# Tuning a minibinder against an IS200-like transposase

Target, a bacterial transposase IS200-like domain-containing protein: MSLHSYTKLWTHIIWETLNREKLLNEKAAKTISEYLFNYSKEKNIFMKINYVNPEHVHALIDQPTNLSMEDIVKLFKGSSSHFINQERIIQGKFSWGRGYAAFSVSESQLEKVVEYIKNQKEHHRLKSYTGEYELFMKKYGLGDLIKPALTEGGAETLEVGT

Starting binder, 79 residues: DEEEELAEIEFYFDILEFLAVISKNPPVIKELAALLIAAERAIEEGDHDEMRRLMAEFRELLKKNFGPLIRVDPDNFTQ

Here is the predicted structure of the unmutated complex.
């Protein structure tokens, strides 16, 4: 059958370790990342990129039309938790936390999202979530307090060059 | 307990960091961030009632602007 239909459903998925415990050192994270990528190929789920942090995971996929988001997350979490325990990737029993977050990504935003995922180490290098978050907000024009009349429509006020 | 509450807040920060990348509504993202920061301070000060009130407000604002978050229970996956 020739392909006469085309879908592109970029989806960014986030999930965490049970209780957000920092269990995944750099070696474990690399191993799990490679496992997730290979598993996605086995399941015919195109994975553009993933990043495994010590306590949470980002994955960017092109969501296939034959699997629900729930099915996809169950597959990734279930398969990888079994792998982690069987191969004893960490000391003790490993479990993912309940739930996930998933967001659609437009084609025009794809590059930004890929760069965000690539740079996870930089985003979490400082323990201060306030400092890191303010830098991120400033990058997207969100550095000021809420100004309903001035922030409508994304207008930018450029000031002081140097 | 306190550890579980902090883990939930940190997960919402991960979500919010991503929403800031793709969102076209900067004032809402700022307001959501302020609520999370206030909720974490409430935990640090031992005021768990205030933390829960702030998190309820956070979840309502998030749902209003981005729809409900869906959770999937991984415990049902059999090997």
């Amino acid at each position: 059958m020739s392909l006469h239909s085309y879908t592109k459903l970029w989806t960014h998925i986030i999930w965490e370790t049970l209780n957000r415990e920092k269990l995944l050192n750099e070696k474990a994270a690399k191993t799990i990342s490679e496992y997730l990528f290979n598993y996605s190929k086995e399941k015919n789920i195109f994975m553009k990129i993933n990043y495994v942090n010590p306590e949470h995971v980002h994955a960017l996929i092109d969501q296939p039309t034959n699997l629900s988001m729930e099915d996809i997350v169950k597959l990734f979490k279930g398969s990888s938790s079994h792998f982690i325990n069987q191969e004893r990737i960490i000391q003790g029993k490993f479990s993912w936390g309940r739930g996930y977050a998933a967001f659609s990504v437009s084609e025009s935003q794809l590059e930004k999202v890929v760069e965000y995922i690539k740079n996870q180490k930089e985003h979490h290098r400082l323990k201060s979530y306030t400092g890191e978050y303010e830098l991120f907000m400033k990058k997207y024009g969100l550095g000021d307090l809420i100004k309903p009349a001035l922030t409508e429509g994304g207008a930018e006020t450029l000031e002081v060059g140097t | 307990d306190e550890e579980e509450e902090l883990a939930e807040i940190e997960f919402y920060f991960d979500i919010l960091e991503f929403l800031a990348v793709i969102s076209k509504n900067p004032p809402v993202i700022k307001e959501l961030a302020a609520l999370l920061i206030a909720a974490e301070r409430a935990i640090e000060e031992g005021d768990h009632d205030e933390m829960r009130r702030l998190m309820a407000e956070f979840r309502e604002l998030l749902k209003k602007n981005f729809g409900p978050l869906i959770r999937v229970d991984p415990d049902n996956f059999t090997q």

The site spans target strands bearing Ile14, Ala101 and Phe103, helices bearing Tyr116 and Met137, and a loop bearing Arg20. The starting binder meets it mainly with its first two helices and its C-terminal loop.

Every structure and outcome here is a computer prediction, and none has been measured. Each trial mutates the incumbent, the best binder so far, and is compared with it.

## Trial 1: F11H and E17W

Binder Phe11 rests against target Ile14, Trp15, Glu16 and Tyr100, while Glu17 hydrogen-bonds to target Tyr116. Are F11H and E17W expected to increase affinity?

No; a large decrease is expected, and the incumbent stays. No reliable binding arrangement emerges. Polar histidine may suit the greasy patch poorly, or tryptophan may be too bulky.

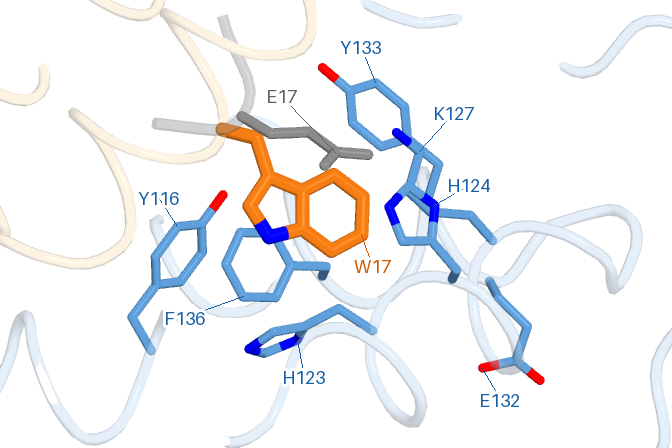
E17W near target Tyr116, His123 and Phe136, with the old side chain gray, the new one orange and target residues blue. Dashes in these pictures mark polar contacts in a single prediction; the text follows the consensus of the predictions, so the two can differ.

## Trial 2: V72Y and F77R

In the binder's loop, Val72 touches target Glu70, Lys74 and Tyr100 and pairs backbones with Gly99. Binder Phe77 meets target Lys74 and Gly78. Do V72Y and F77R help, hurt or make no difference?

They are predicted to be neutral and are not kept. The binder repositions, with Tyr72 against target Arg98 and Arg77 lacking a lasting partner. The loop's original contacts seem dispensable.

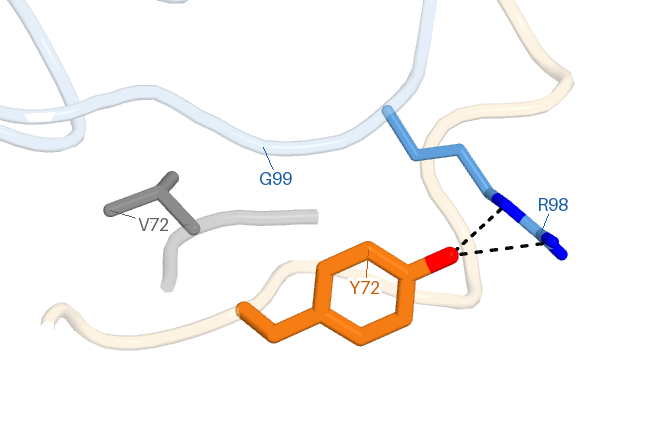
V72Y beside target Arg98 and Gly99, with the old binder overlaid on the new pose.

## Trial 3: I15L and E31D

Binder Ile15 lies against target Ala101 and Phe103, while binder Glu31 has no regular partner on the target. What's the likely effect of I15L and E31D?

Likely a large loss in predicted binding, so both are dropped. The binder can no longer be placed reliably. Leucine's different branching may fit the strand poorly, or aspartate may destabilize helix 2.

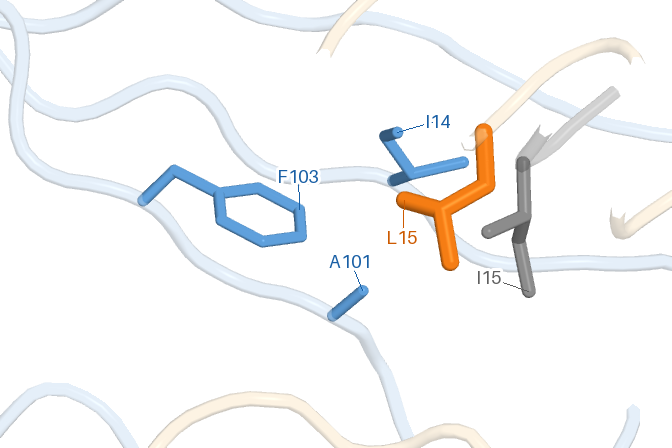
I15L near target Ile14, Ala101 and Phe103.

## Trial 4: E10A and K30I

Binder Glu10 forms a salt bridge with target Arg20, and Lys30 leans on target Met137 and Leu145. Should E10A and K30I raise affinity?

No; no real change is expected, and the incumbent stays. Both new residues keep those neighbors, though the bridge disappears. As the binder moves, Leu16 reaches target Phe136 and Glu17 hydrogen-bonds to target His123, perhaps compensating.

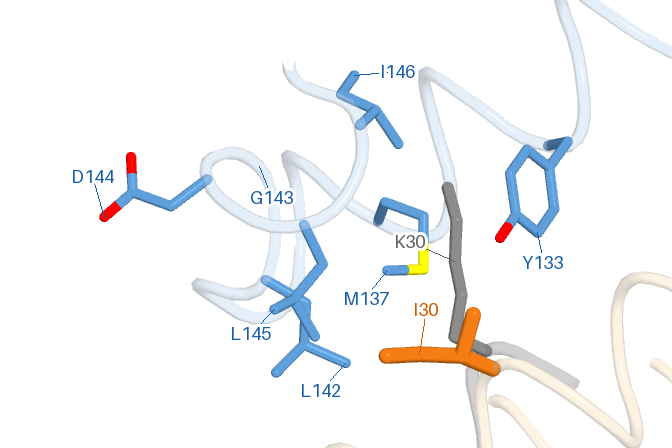
K30I near target Met137, Leu142 and Leu145.

## Trial 5: V21L and F77Y

Binder Val21 sits among target Lys112, Tyr116 and Tyr140, with Phe77 against target Lys74 and Gly78. Are V21L and F77Y helpful, harmful or neutral?

Neutral, by prediction, so neither is kept. In an altered pose, binder Leu21 leaves target Tyr140 but gains a backbone hydrogen bond to Lys112, and binder Tyr77 meets target Lys77. The exchanges may simply balance.

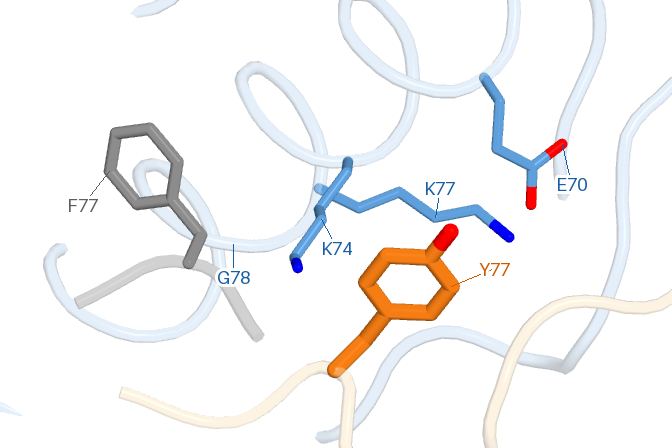
F77Y near target Lys74, Lys77 and Gly78, with the old binder overlaid on the new pose.

## Trial 6: A33L and L69I

Binder Ala33, in helix 2, touches target Tyr133, and Leu69, in helix 3, only grazes target Phe103. What are A33L and L69I likely to do?

A gain in binding is predicted, and this becomes the incumbent. Leu33 reaches target Met137 and Leu142, while Ile69 settles against target Ala101 and Phe103. Fuller hydrophobic packing at either spot could explain it.

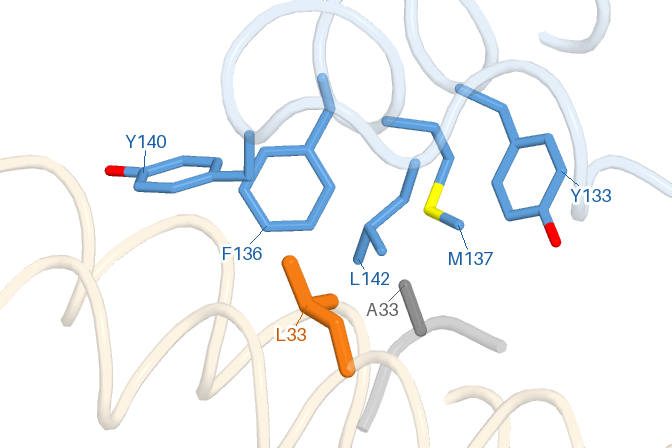
A33L among target Tyr133, Met137 and Leu142.

## Trial 7: E40K and I70L

Binder Glu40, in helix 2, makes no lasting contact, and loop residue Ile70 touches target Tyr100. Are E40K and I70L expected to increase affinity?

Yes, a large increase is expected, and both carry forward. Lys40 still lacks a partner, but the binder resettles with Leu70 on target Phe103, Leu16 on target Phe136 and Ile69 pairing backbones with target Ser104. Binder Glu10 loses its salt bridge. A better fit along the target strand may be responsible, though neither mutation can be credited alone.

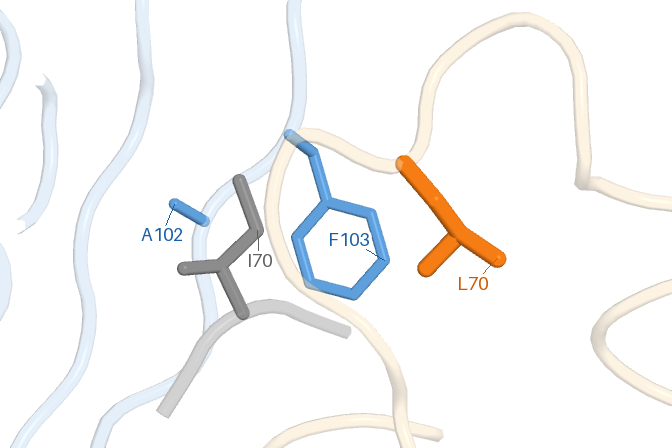
I70L beside target Ala102 and Phe103, with the old binder overlaid on the new pose.

## Trial 8: D14S and I69V

Binder Asp14, in helix 1, forms a salt bridge with target Arg20 and touches His56. Binder Ile69 holds target Phe103 and Ser104. Do D14S and I69V help, hurt or do neither?

They hurt greatly in the prediction and are discarded. Ser14 manages only a hydrogen bond to target Arg20, and Val69 disengages as the binder moves. Losing the charge, the hydrophobic reach or both probably matters.

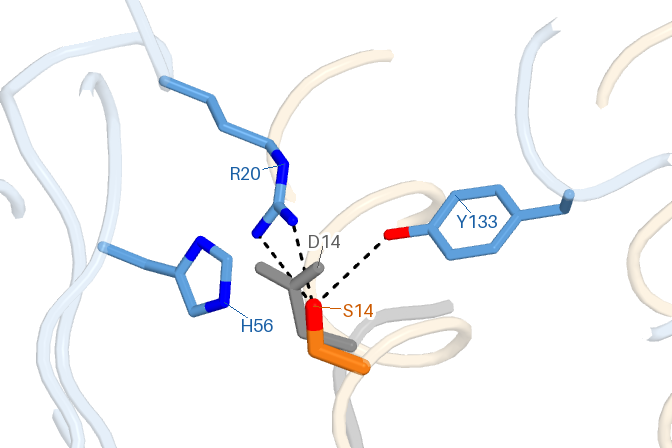
D14S near target Arg20, His56 and Tyr133.

## Trial 9: R71N and F77V

Binder Arg71 now lies along the target's strands, hydrogen-bonding to Thr11, Gln63 and the Ala102 backbone. Binder Phe77 touches target Ala101 and pairs backbones with Tyr100. What's the likely effect of R71N and F77V?

Likely a large loss in modelled binding, so the incumbent stays. Asn71 comes away, Val77 moves to target Arg98, and binder Ile69 loses its backbone pairing. The loop seems to peel off the strand.

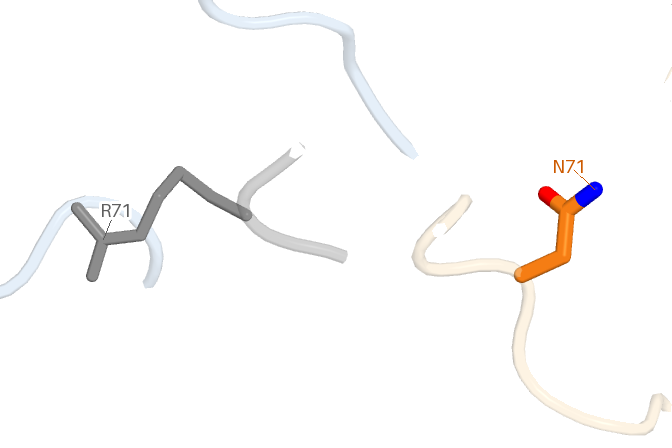
R71N, with the old binder overlaid on the new pose and no target residue near enough to draw.

## Trial 10: R71N and F77P

Binder Arg71 and Phe77 start from the same contacts, including backbone bonds to target Ala102 and Tyr100. Should R71N with F77P raise affinity?

No; a large decrease is expected, and both are dropped. Asn71 again detaches, and Pro77 merely brushes target Arg98. Asparagine may be too short, and proline cannot donate a backbone hydrogen bond. R71N is the shared suspect, but it is never tested alone.

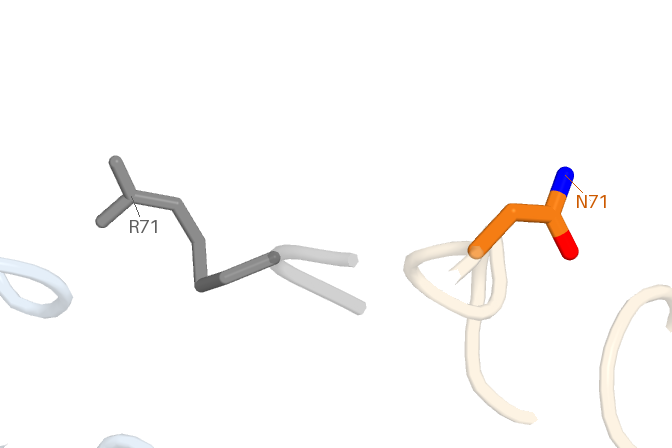
R71N, with the old binder superimposed on the new pose and the target too distant to show.

## Trial 11: F18A and R71K

Binder Phe18, in helix 1, nestles among target His12, Phe103, Val113 and Tyr116, while Arg71 bonds to target Thr11, Gln63 and Ala102. How do F18A and R71K rate: helpful, harmful or neutral?

Helpful, by prediction, giving a new incumbent. Ala18 touches only target Phe103. Lys71 preserves arginine's hydrogen bonds and adds target Met69, and binder Glu10 regains its bridge to target Arg20. Less bulk may let helix 1 seat better, or lysine may supply the gain.

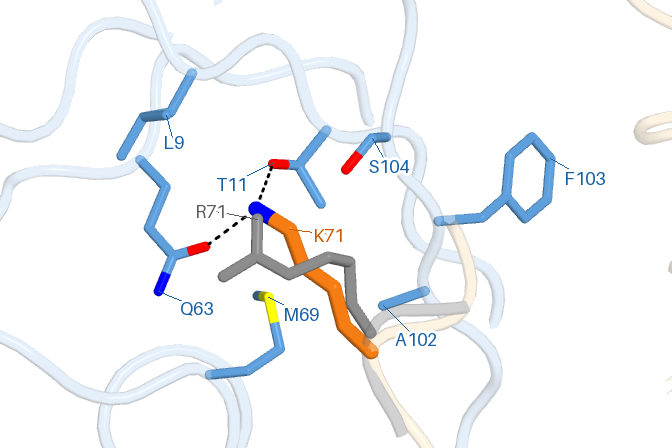
R71K among target Thr11, Gln63, Met69 and Ala102.

## Trial 12: E17Q and A34G

Binder Glu17 touches target Tyr116, His123 and Phe136 and forms a salt bridge with Lys127. Binder Ala34 skims target Leu142. What are E17Q and A34G likely to do?

No real change is predicted, so the incumbent stays. Gln17 retains only target Phe136, and Gly34 still skims target Leu142. That salt bridge appears unnecessary.

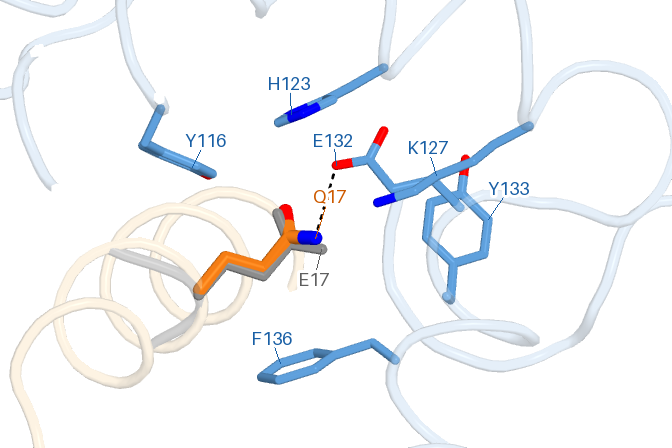
E17Q near target His123, Lys127 and Phe136.

## Trial 13: L33V and K71S

Binder Leu33 presses against target Phe136, Met137 and Leu142, and Lys71 hydrogen-bonds to target Thr11 and Gln63. Are L33V and K71S expected to increase affinity?

No; a decrease is expected, and neither is kept. Val33 loses target Phe136. Ser71 keeps its backbone pairing with target Ala102 but not the bonds to Thr11 and Gln63. Either replacement may lack the necessary reach.

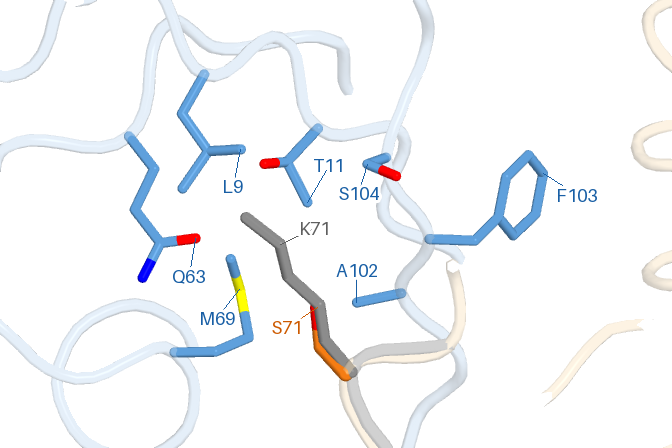
K71S near target Thr11, Gln63 and Ala102.

## Trial 14: L19F and P26R

Binder Leu19 touches target Phe103, and Pro26, early in helix 2, touches target Tyr140. Do L19F and P26R help, hurt or make no difference?

They are predicted to hurt greatly and are dropped. Both new residues keep their partners, so the local contacts don't explain the result. The binder does move, breaking its Glu10 bridge and parting Leu16 from target Phe136, possibly because of added bulk or the loss of proline's rigidity.

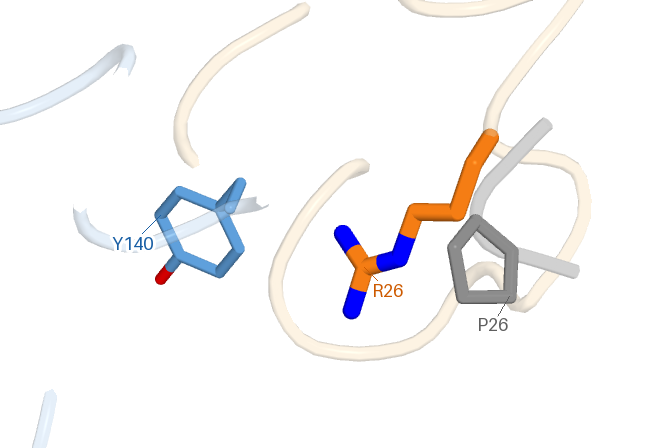
P26R beside target Tyr140.

## Trial 15: E17G and I29L

Binder Glu17 contacts target Tyr116, His123, Lys127 and Phe136, while Ile29, in helix 2, rests on target Phe136 and Tyr140. What's the likely effect of E17G and I29L?

Likely a large loss in computed binding, so the incumbent stays. The binder slides, leaving Gly17 scarcely touching target Tyr116 and binder Leu29 disengaged. Glycine may loosen helix 1, and leucine may fit the aromatic rings less well.

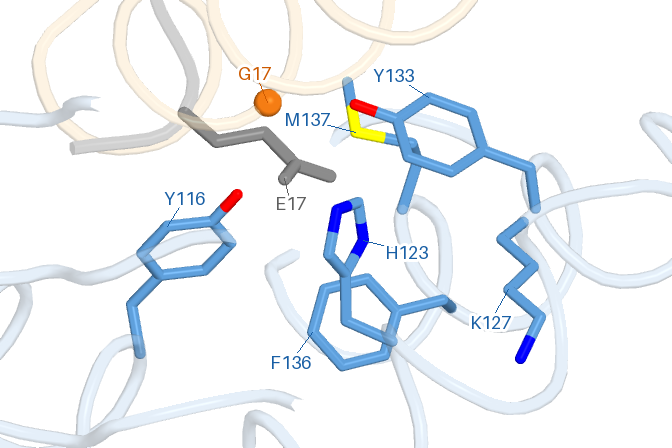
E17G near target Tyr116, His123, Lys127 and Phe136.

## Trial 16: I29Y and K30T

Binder Ile29 meets target Phe136 and Tyr140, and Lys30 lies against target Tyr140 and Leu142. Should I29Y and K30T raise affinity?

No; a large decrease is expected, and both are discarded. The binder is displaced, with Tyr29 finding no stable partner and Thr30 moving to target Leu145. Tyrosine may be too large here, and threonine is less favorable in a helix.

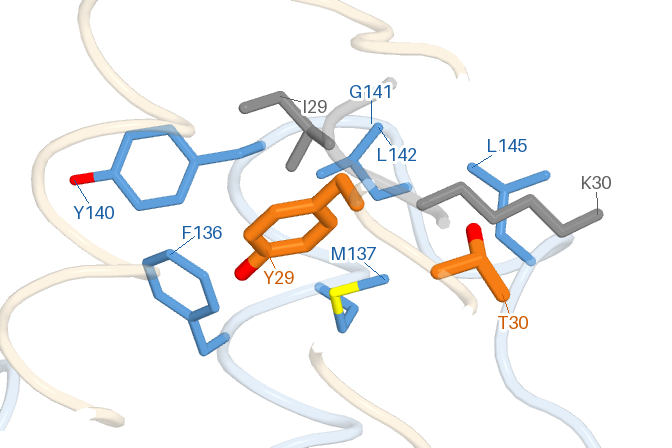
I29Y and K30T near target Phe136, Tyr140, Leu142 and Leu145.

## Trial 17: E10G and A18I

Binder Glu10 bridges to target Arg20 and makes a backbone hydrogen bond with Tyr133. Binder Ala18 touches target Phe103. Are E10G and A18I helpful, harmful or neutral?

Harmful, by prediction, so the incumbent stays. Gly10 hardly reaches either partner, although Ile18 adds target His12 and Tyr116. Since alanine at binder position 10 is tolerated in trial 4, glycine's flexibility or renewed bulk at 18 may matter more than the lost bridge.

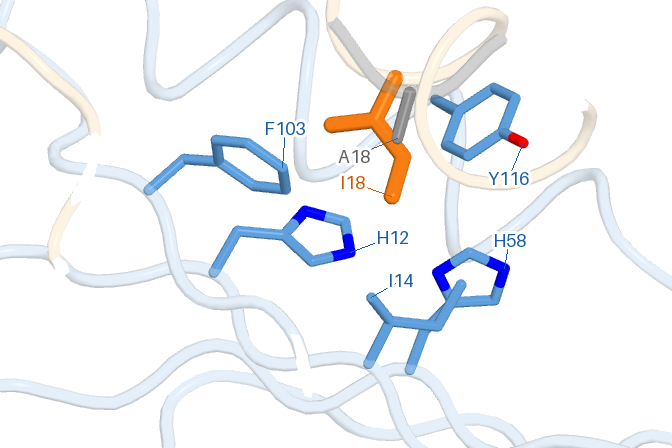
A18I among target His12, Phe103 and Tyr116.

## Which design comes out on top?

The trial 11 design does, carrying F18A, A33L, E40K, L69I, I70L and R71K. It is predicted to be far better than the start, and its interface is modelled with confidence.

Final binder: DEEEELAEIEFYFDILEALAVISKNPPVIKELLALLIAAKRAIEEGDHDEMRRLMAEFRELLKKNFGPILKVDPDNFTQ

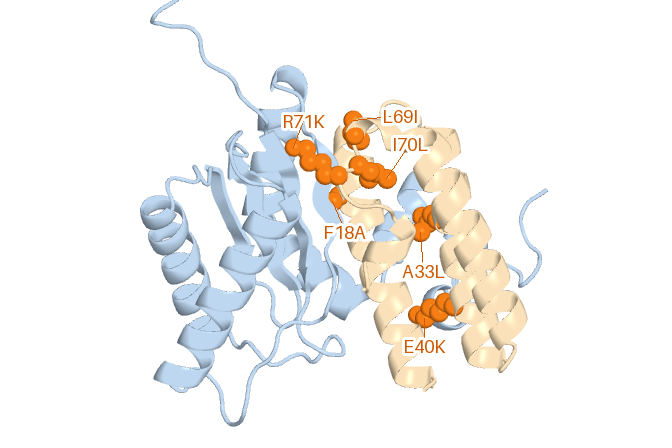
The final complex, with the target pale blue, the binder pale orange and side chains that differ from the start as orange spheres.

## What does this target want from a binder?

The predictions favor hydrophobic contact on two patches. Binder Phe11, Ile15, Leu19 and Ile22 cover the target's strands around Ile14, Ala101 and Phe103, and a small alanine suffices at binder position 18. Binder Leu16, Ile29 and Leu33 bring aliphatic side chains to the patch formed by target Phe136, Met137, Tyr140 and Leu142.

They also favor a binder segment that pairs backbones with target Tyr100, Ala102 and Ser104, through binder Phe77, Lys71 and Ile69. A long hydrogen-bond donor at 71 reaches target Thr11 and Gln63. Acidic binder residues face target Arg20, with the charge on Asp14 apparently more important than that on Glu10.

Because the mutations come in pairs, the cautions are inferences. The predictions disfavor shortening binder positions 14, 33, 69 or 71, placing glycine at 10 or 17, adding bulk at 17, 19 or 26, and replacing Phe11, Ile15 or Ile29. At the last two, even leucine is suspect.